# Reshaping a minibinder against a putative pre-16S rRNA nuclease

The target is a putative pre-16S rRNA nuclease from the bacterium Hippea, or possibly one domain of that protein. The site combines a short strand and its neighboring loop with an adjoining helical surface, and it presents both hydrophobic and charged side chains.

Target sequence: MRILGIDYGTKKIGIAISDETNTIALPHGVIDTDGEYLDKIKEIVKKNKITRIVVGMPITLKGEKGKRALETEDFINELACKIENIEIVEWDERLSTRFSERILNKANVKGRKNKKKVIDKIAATFILQGYLDSLI

The starting design is a helical minibinder of 72 residues: MSRKFREKKRALIRELKKRYISDNKFFVLYFVLQSLEEEARENGEYEDFRRLIRRLSKMRLYREMIRFAESL

Co-folded model of the target and the binder:
């Protein structure tokens, strides 16, 4: 019934979950990219009745897949094997625009260390919100 | 009032009625509010946004969200 957003990283994975009407993306948490992260994601999917997972794809501005994109593809393949019968959508991170620009601009002005930590926690929210906006 | 504005407004009010909101969530909800303001201006519906603000100003977590945003 709800949609999960993922910002994959080799050290940390950001998680966002939509509200029950799939209108706004809300930050859920951050998990470590350790040997248990797929099990943790499966548990989140079950607990929150997730029907679709949106994974941010870090494509360059020239439209090319770099190292980060290949790592993300490997993650998507592992996720698809671990969680049966779940729809996984790749979301081009270049399409997340005004929301992320405003947040990043404010964060750049004050307390960069603390704001970077907060921004890292809400990056998945940017991805998911862009996807949700595309559905309206 | 547009469907997008109405749906986001409803979602924002619902979240601000909860018992607790983390700083990460305040960030996001503040942006949702800004998105509603922009949409209202683009659609010539700014009075709808003013009515929303008057309603939200009575809510404790709205006031906390604004204080959070001002501390940035």
């Amino acid at each position: 019934m709800r949609i999960l957003g993922i910002d994959y990283g080799t050290k940390k994975i950001g998680i966002a979950i939509s509200d029950e009407t799939n209108t706004i993306a809300l930050p859920h948490g951050v998990i470590d990219t350790d040997g248990e992260y797929l099990d943790k994601i499966k548990e989140i999917v079950k607990k929150n009745k997730i029907t679709r997972i949106v994974v941010g794809m870090p494509i360059t501005l020239k439209g090319e897949k770099g190292k980060r994109a290949l790592e993300t593809e490997d993650f998507i393949n592992e996720l698809a094997c671990k969680i049966e019968n779940i729809e996984i959508v790749e979301w081009d991170e270049r399409l997340s625009t005004r929301f992320s620009e405003r947040i990043l601009n404010k964060a750049n002005v004050k307390g960069r260390k603390n704001k970077k930590k907060v921004i890292d926690k809400i990056a998945a929210t940017f991805i998911l919100q862009g996807y949700l906006d595309s559905l309206i | 009032m547009s469907r997008k504005f109405r749906e986001k407004k409803r979602a924002l009010i619902r979240e601000l009625k909860k018992r607790y909101i983390s700083d990460n969530k305040f960030f996001v909800l503040y942006f949702v509010l800004q998105s509603l303001e922009e949409e209202a201006r683009e659609n010539g519906e700014y009075e709808d946004f003013r009515r929303l603000i008057r309603r939200l100003s009575k809510m404790r977590l709205y006031r906390e969200m604004i204080r959070f945003a001002e501390s940035l």

Nothing here was tested at the bench: the structures and all effects on binding are a model's predictions. Each variant is built on the current lead, the best design so far, and judged against it.

## Around the target's strand and loop

The first variant is p.Glu15Asp + p.Lys25Arg. In the starting design, Glu15 of binder helix 1 and Lys25 of helix 2 both lie against the target's Leu26. The pair is predicted to diminish binding sharply, and the model finds no reliable binding mode. A shorter acid or a bulkier basic group may cover the leucine poorly, but the two effects cannot be separated.

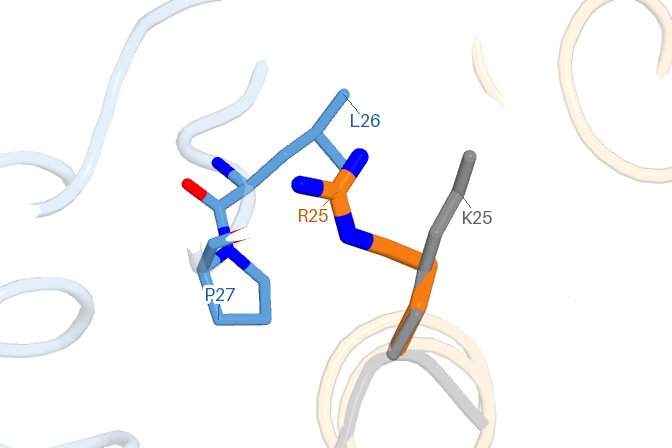
The p.Lys25Arg variant is overlaid on the earlier pose near target Leu26 and Pro27, with the old side chain gray, the new one orange and target residues blue, as in all the close-ups. Dashes in these pictures mark polar contacts in a single prediction; some don't hold up in repeat predictions, and the text doesn't count them.

Next, p.Val28Thr alters a helix 2 valine nestled among the target's Pro27, Ile122 and Thr125. The mutation is predicted to be neutral, so the lead stands. Threonine keeps Pro27 and Thr125 but loses Ile122, while nearby contacts shift a little. Its branched, valine-like shape probably makes the added hydroxyl tolerable.

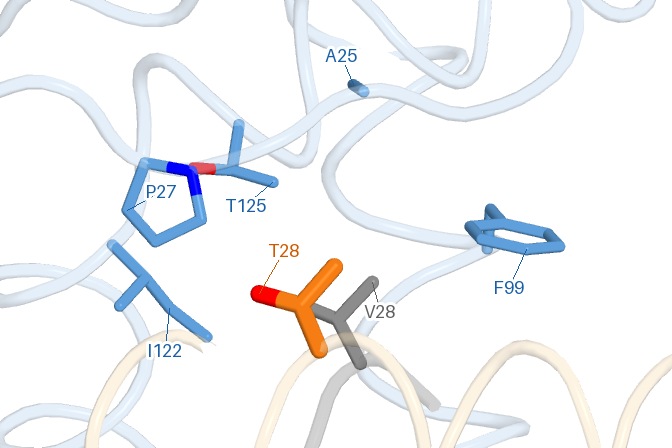
Binder p.Val28Thr is shown among target Pro27, Ile122 and Thr125.

With p.Val28Glu, the same valine between Pro27, Ile122 and Thr125 becomes an acid. This variant is far less likely to bind, by the model, which cannot place it with confidence. Unlike threonine, glutamate is long and charged, and it would probably be costly to bury in this small, largely nonpolar pocket.

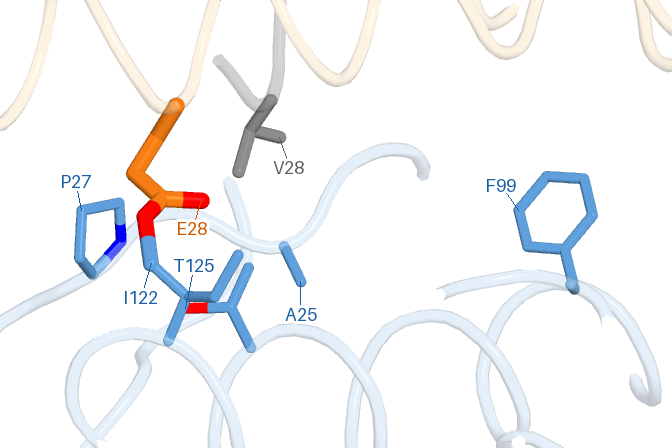
Binder p.Val28Glu is shown with target Pro27, Ile122 and Thr125.

The variant p.Ala11Lys + p.Glu70Lys adds two lysines. Binder Ala11 sits against the target's Thr23 and Ile24, whereas Glu70, in helix 4, has no lasting contact with the target. The predicted effect is strongly negative, with no dependable complex. Crowding at position 11 is a plausible cause, although neither mutation is tried alone.

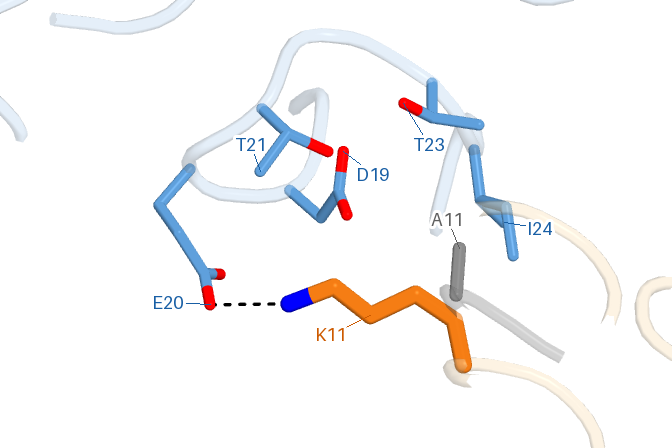
Binder p.Ala11Lys is shown beside the target loop containing Thr21, Thr23 and Ile24.

## Polar side chains on helices 1 and 2

The charge reversal p.Glu38Lys affects a helix 2 glutamate that forms salt bridges with the target's Arg98 and Arg102. Predicted binding is essentially unchanged, and the lead is retained. The bridges disappear, and the lysine sits near the like charge of Arg102. Exposed ion pairs compete with water, which may explain why these count for so little.

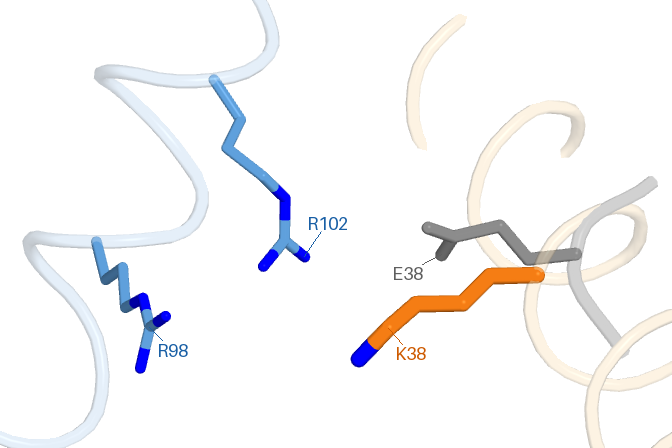
Binder p.Glu38Lys is shown facing target Arg98 and Arg102.

In p.Asn24Thr + p.Tyr30Trp, both mutations fall on helix 2. Asn24 rests against the target's Pro27, Lys121 and Ile122, while Tyr30 only grazes its Lys106. Together they are predicted to be highly deleterious, leaving no credible docked structure. Threonine's branching might fit badly at the closely surrounded position 24, but this variant alone cannot assign the cause.

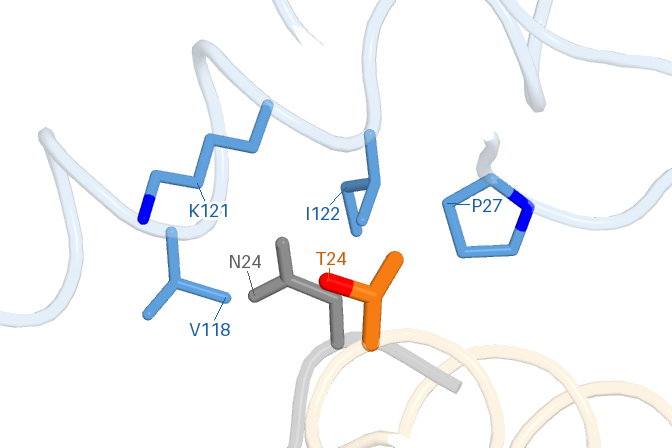
The p.Asn24Thr variant is superimposed on the earlier pose near target Pro27, Lys121 and Ile122.

The combination p.Lys8Thr + p.Arg14Ala shortens two basic residues on helix 1. Lys8 forms a salt bridge with the target's Asp133, and Arg14 both lies along and pairs with its Glu20. The model predicts much weaker binding and settles on no clear arrangement. Losing both ion pairs with nothing in return may leave helix 1 poorly anchored.

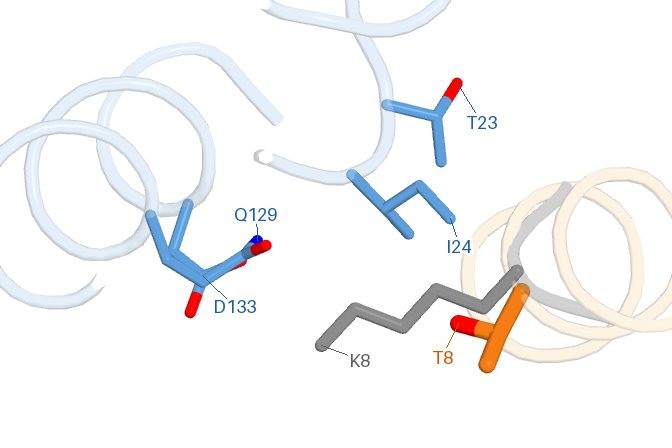
The p.Lys8Thr variant is laid over the earlier pose, with target Thr23, Ile24, Gln129 and Asp133 drawn.

The mutation p.Glu7Leu replaces a helix 1 glutamate that just brushes the target's Thr23. It is predicted to boost binding, and this variant becomes the current lead. Leucine lightly touches target Thr23 and Ile136. Elsewhere, binder Phe27 gains target Leu104, while binder Phe31 loses Phe99 and Arg102. These contacts hardly explain the gain, though leucine favors helices and may suit the nonpolar Ile136 better than an acid does.

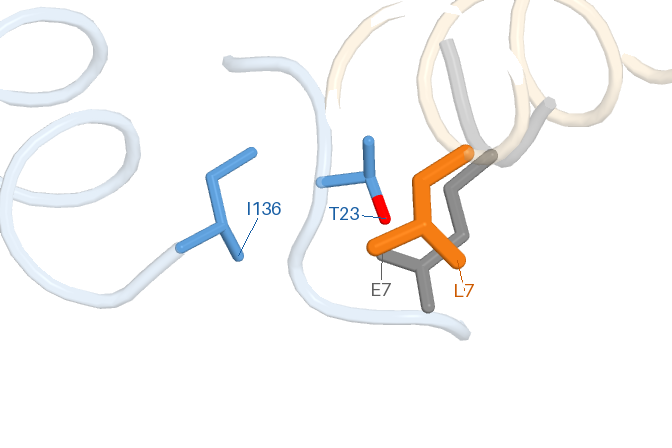
Binder p.Glu7Leu is shown near target Thr23 and Ile136.

On this Leu7 background, p.Lys8Phe exchanges a lysine that touches the target's Thr23 and pairs with its Asp133. The variant is much less likely to bind, by the model, and has no trustworthy pose. Phenylalanine cannot make the salt bridge, and in this background its ring apparently fails to compensate.

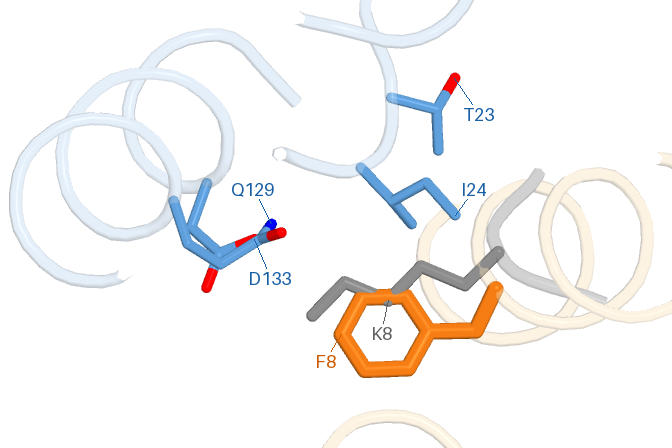
The p.Lys8Phe variant is overlaid on the earlier pose beside target Thr23, Ile24, Gln129 and Asp133.

## The rim and the binder's C-terminus

Now p.Tyr30Trp appears by itself. In the current lead, binder Tyr30 makes no persistent contact with the target. The predicted effect is positive, and Trp30 joins Leu7 in the lead. Tryptophan has no steady partner either, so any benefit seems indirect: binder Phe31 regains target Phe99, while binder Glu38 loses a salt bridge to target Lys106. The result casts suspicion on Thr24 in the earlier pairing, although the background has since changed.

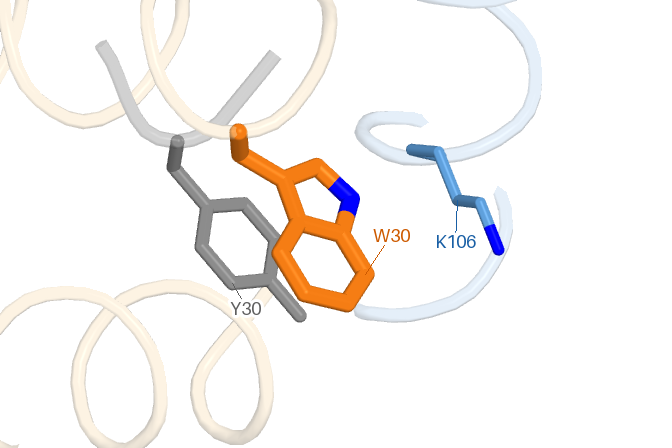
Binder p.Tyr30Trp is shown with target Lys106.

The variant p.Phe68Ile + p.Leu72Glu changes the binder's tail. Phe68, in helix 4, stays clear of the target, while the terminal Leu72 leans on target Lys110 and makes a backbone hydrogen bond with Gly111. The pair is predicted to diminish binding and is dropped. Neither new residue holds a target contact, and binder Phe31 again loses target Phe99. The cause could be the released tail, altered packing within the binder, or both.

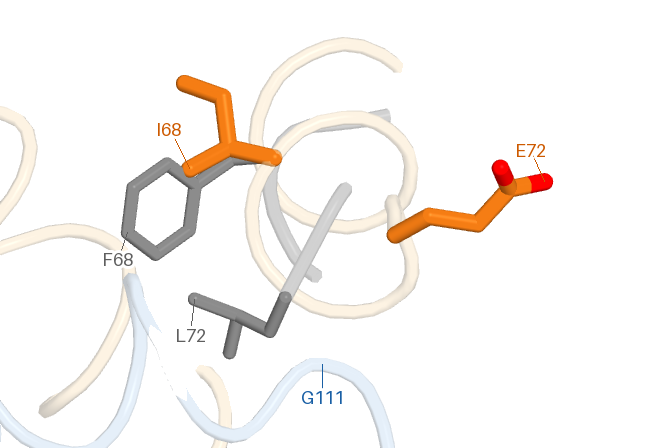
For p.Phe68Ile + p.Leu72Glu, the old binder is laid onto the new pose, with target Gly111 drawn.

## Between the target's Thr23 and Lys121

The mutation p.Lys8Phe returns, this time on the lead carrying Leu7 and Trp30, where Lys8 still contacts the target's Thr23 and Asp133. Once more it is predicted to be strongly deleterious, and no convincing complex emerges. Trp30 evidently does not offset the exchange of an ion pair for a ring.

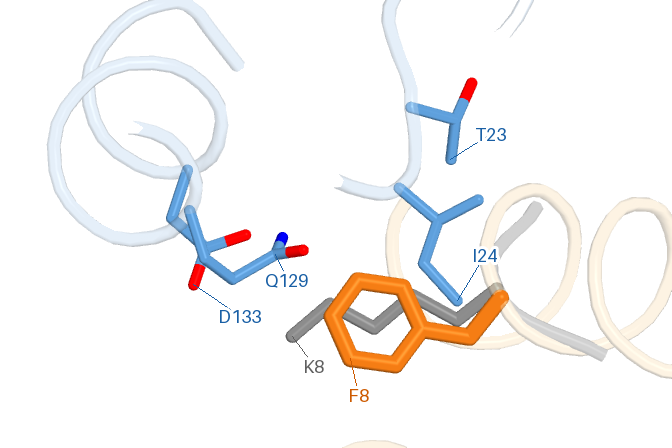
Binder p.Lys8Phe is shown with target Thr23, Ile24, Gln129 and Asp133.

In p.Lys8Phe + p.Asn24Asp, the same lysine, with its Thr23 and Asp133 contacts, changes along with binder Asn24, which lies against the target's Pro27 and Ile122. This variant is more likely to bind, by the model, and both mutations enter the lead.

Phe8 now packs against target Thr23, Ile24 and Gln129. Asp24 keeps Pro27 and forms a salt bridge with target Lys121. Binder Val28 gains target Leu26, and binder Leu29 gains Ile24 and Leu26. In exchange, binder Lys4 leaves Ile136, and Arg14 gives up its bridge to Asp19 and its packing on Glu20.

Since Phe8 alone fares so badly on the same background, Asp24 makes the difference. Its ion pair may secure a pose in which the ring can settle. Asp24 is never tried alone, however, so whether Phe8 adds anything remains open.

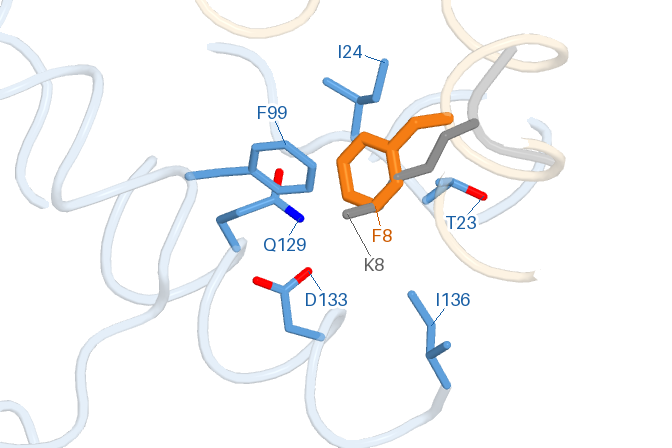
The p.Lys8Phe mutation of the double variant is shown with target Thr23, Ile24, Gln129 and Asp133.

## The flanks of the central patch

The mutation p.Glu15Gln removes the charge from a binder glutamate that touches the target's Leu26 and Asp19, close to the latter's like charge. It is predicted to be neutral and is not adopted. Glutamine keeps Leu26 and hydrogen bonds to target Glu20. Side-chain shape, which is preserved, seems to matter more here than charge.

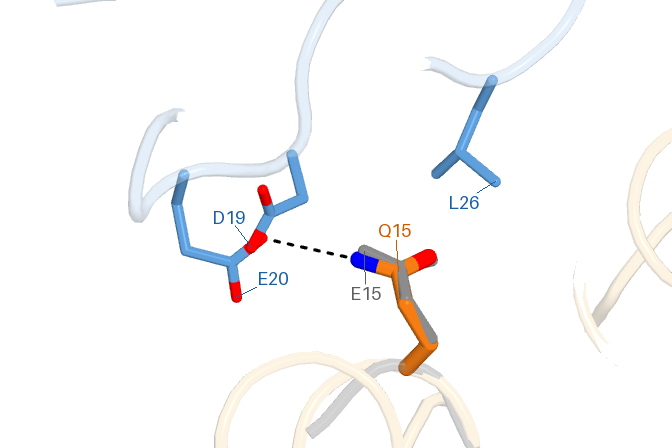
Binder p.Glu15Gln is shown with target Asp19, Glu20 and Leu26.

With p.Glu15Tyr, that glutamate against Asp19 and Leu26 becomes aromatic. The predicted effect is strongly negative. Tyrosine still touches both, and binder Lys25 gains a hydrogen bond to the backbone of target Pro27. However, the bridge from binder Asp24 to target Lys121 disappears, as does binder Leu29's contact with Ile24. The bulky ring may nudge helix 2 out of place.

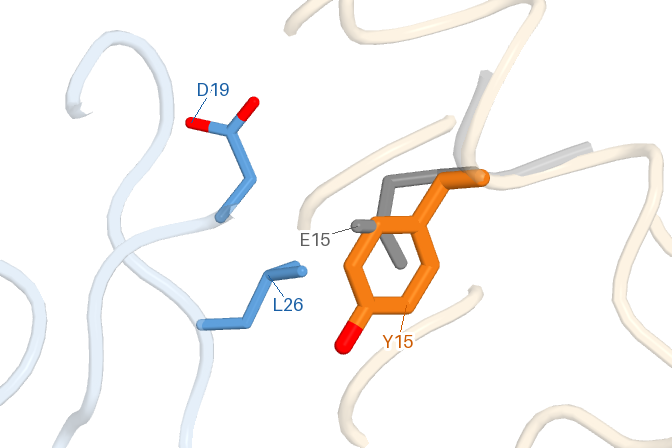
Binder p.Glu15Tyr is shown against target Asp19 and Leu26.

Near the start of helix 1, p.Lys4Arg replaces a lysine that only skims the target's Asp133 and Ile136. The model predicts no real change in binding, so Lys4 stays. Arginine does rest on Ile136, but such a peripheral contact probably contributes little.

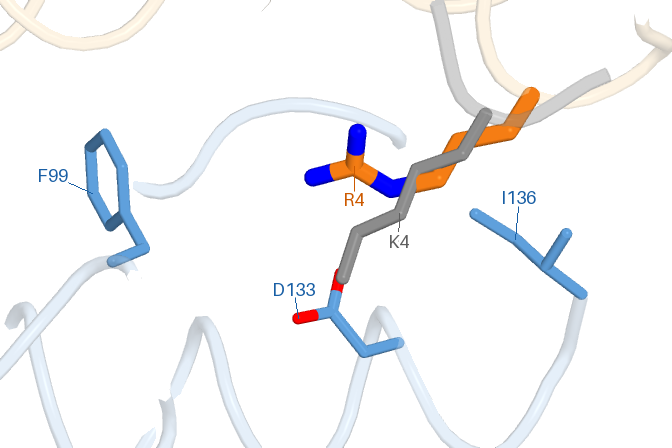
Binder p.Lys4Arg is shown near target Asp133 and Ile136.

The mutation p.Phe31Met alters a helix 2 ring lying across the target's Arg102, Ile103 and Lys106. This is predicted to be neutral, leaving the lead as it is. Methionine keeps Ile103 and Lys106 but loses Arg102, suggesting that a flexible hydrophobic chain can stand in for the ring.

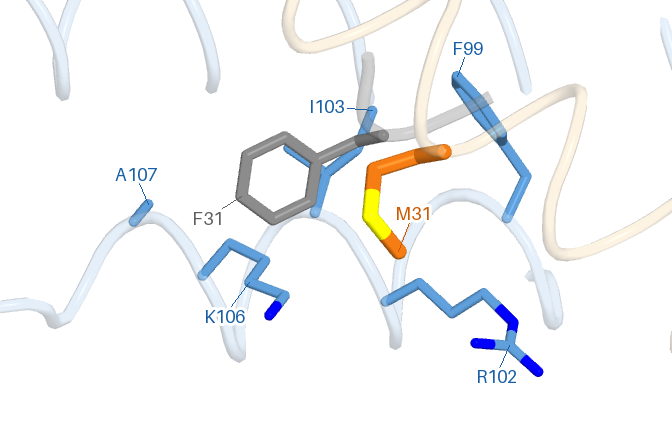
Binder p.Phe31Met is shown with target Arg102, Ile103 and Lys106.

## What this target wants from a binder

The best design overall carries p.Glu7Leu + p.Lys8Phe + p.Asn24Asp + p.Tyr30Trp. It is far more likely to bind than the starting design, by the model, and its interface is predicted with confidence.

Its sequence is: MSRKFRLFKRALIRELKKRYISDDKFFVLWFVLQSLEEEARENGEYEDFRRLIRRLSKMRLYREMIRFAESL

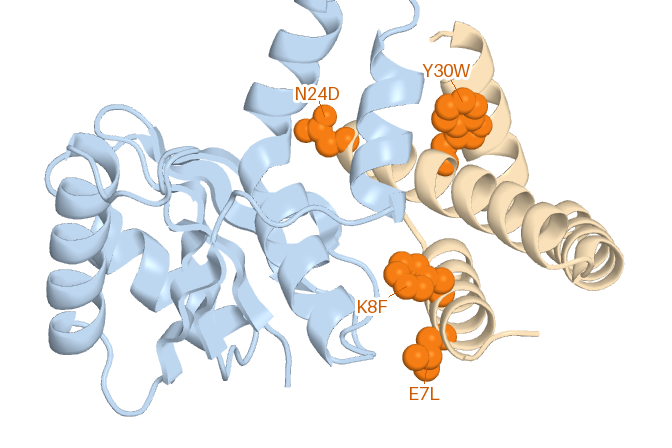
The whole final complex is shown with the target pale blue, the binder pale orange and the side chains that differ from the start as orange spheres.

The predictions favor a hydrophobic center on binder helix 2. Position 28 suits a small, branched side chain against target Leu26, Pro27 and Thr125, and position 31 takes phenylalanine or methionine against Ile103. Binder Phe27 covers the target helices around Ile103 and Ile122, while Leu29 and Val32 meet Ile24, although these three are never varied. Tryptophan is favored at position 30, apparently for indirect reasons.

On helix 1, the model prefers leucine at position 7, near target Ile136, and a glutamate or glutamine at position 15, over Leu26. It accepts phenylalanine at position 8 only in the variant that also has Asp24 paired with target Lys121, so those two are best kept together. The charge at binder position 38 and the choice of basic residue at position 4 matter little.

The predictions argue against an acid at position 28, a tyrosine at position 15 and removing Lys8 without compensation. With less certainty, because the evidence comes from paired mutations, they also discourage enlarging Ala11, placing threonine at position 24, trimming Arg14, combining Asp15 with Arg25 and altering the hydrophobic residues of the binder's tail.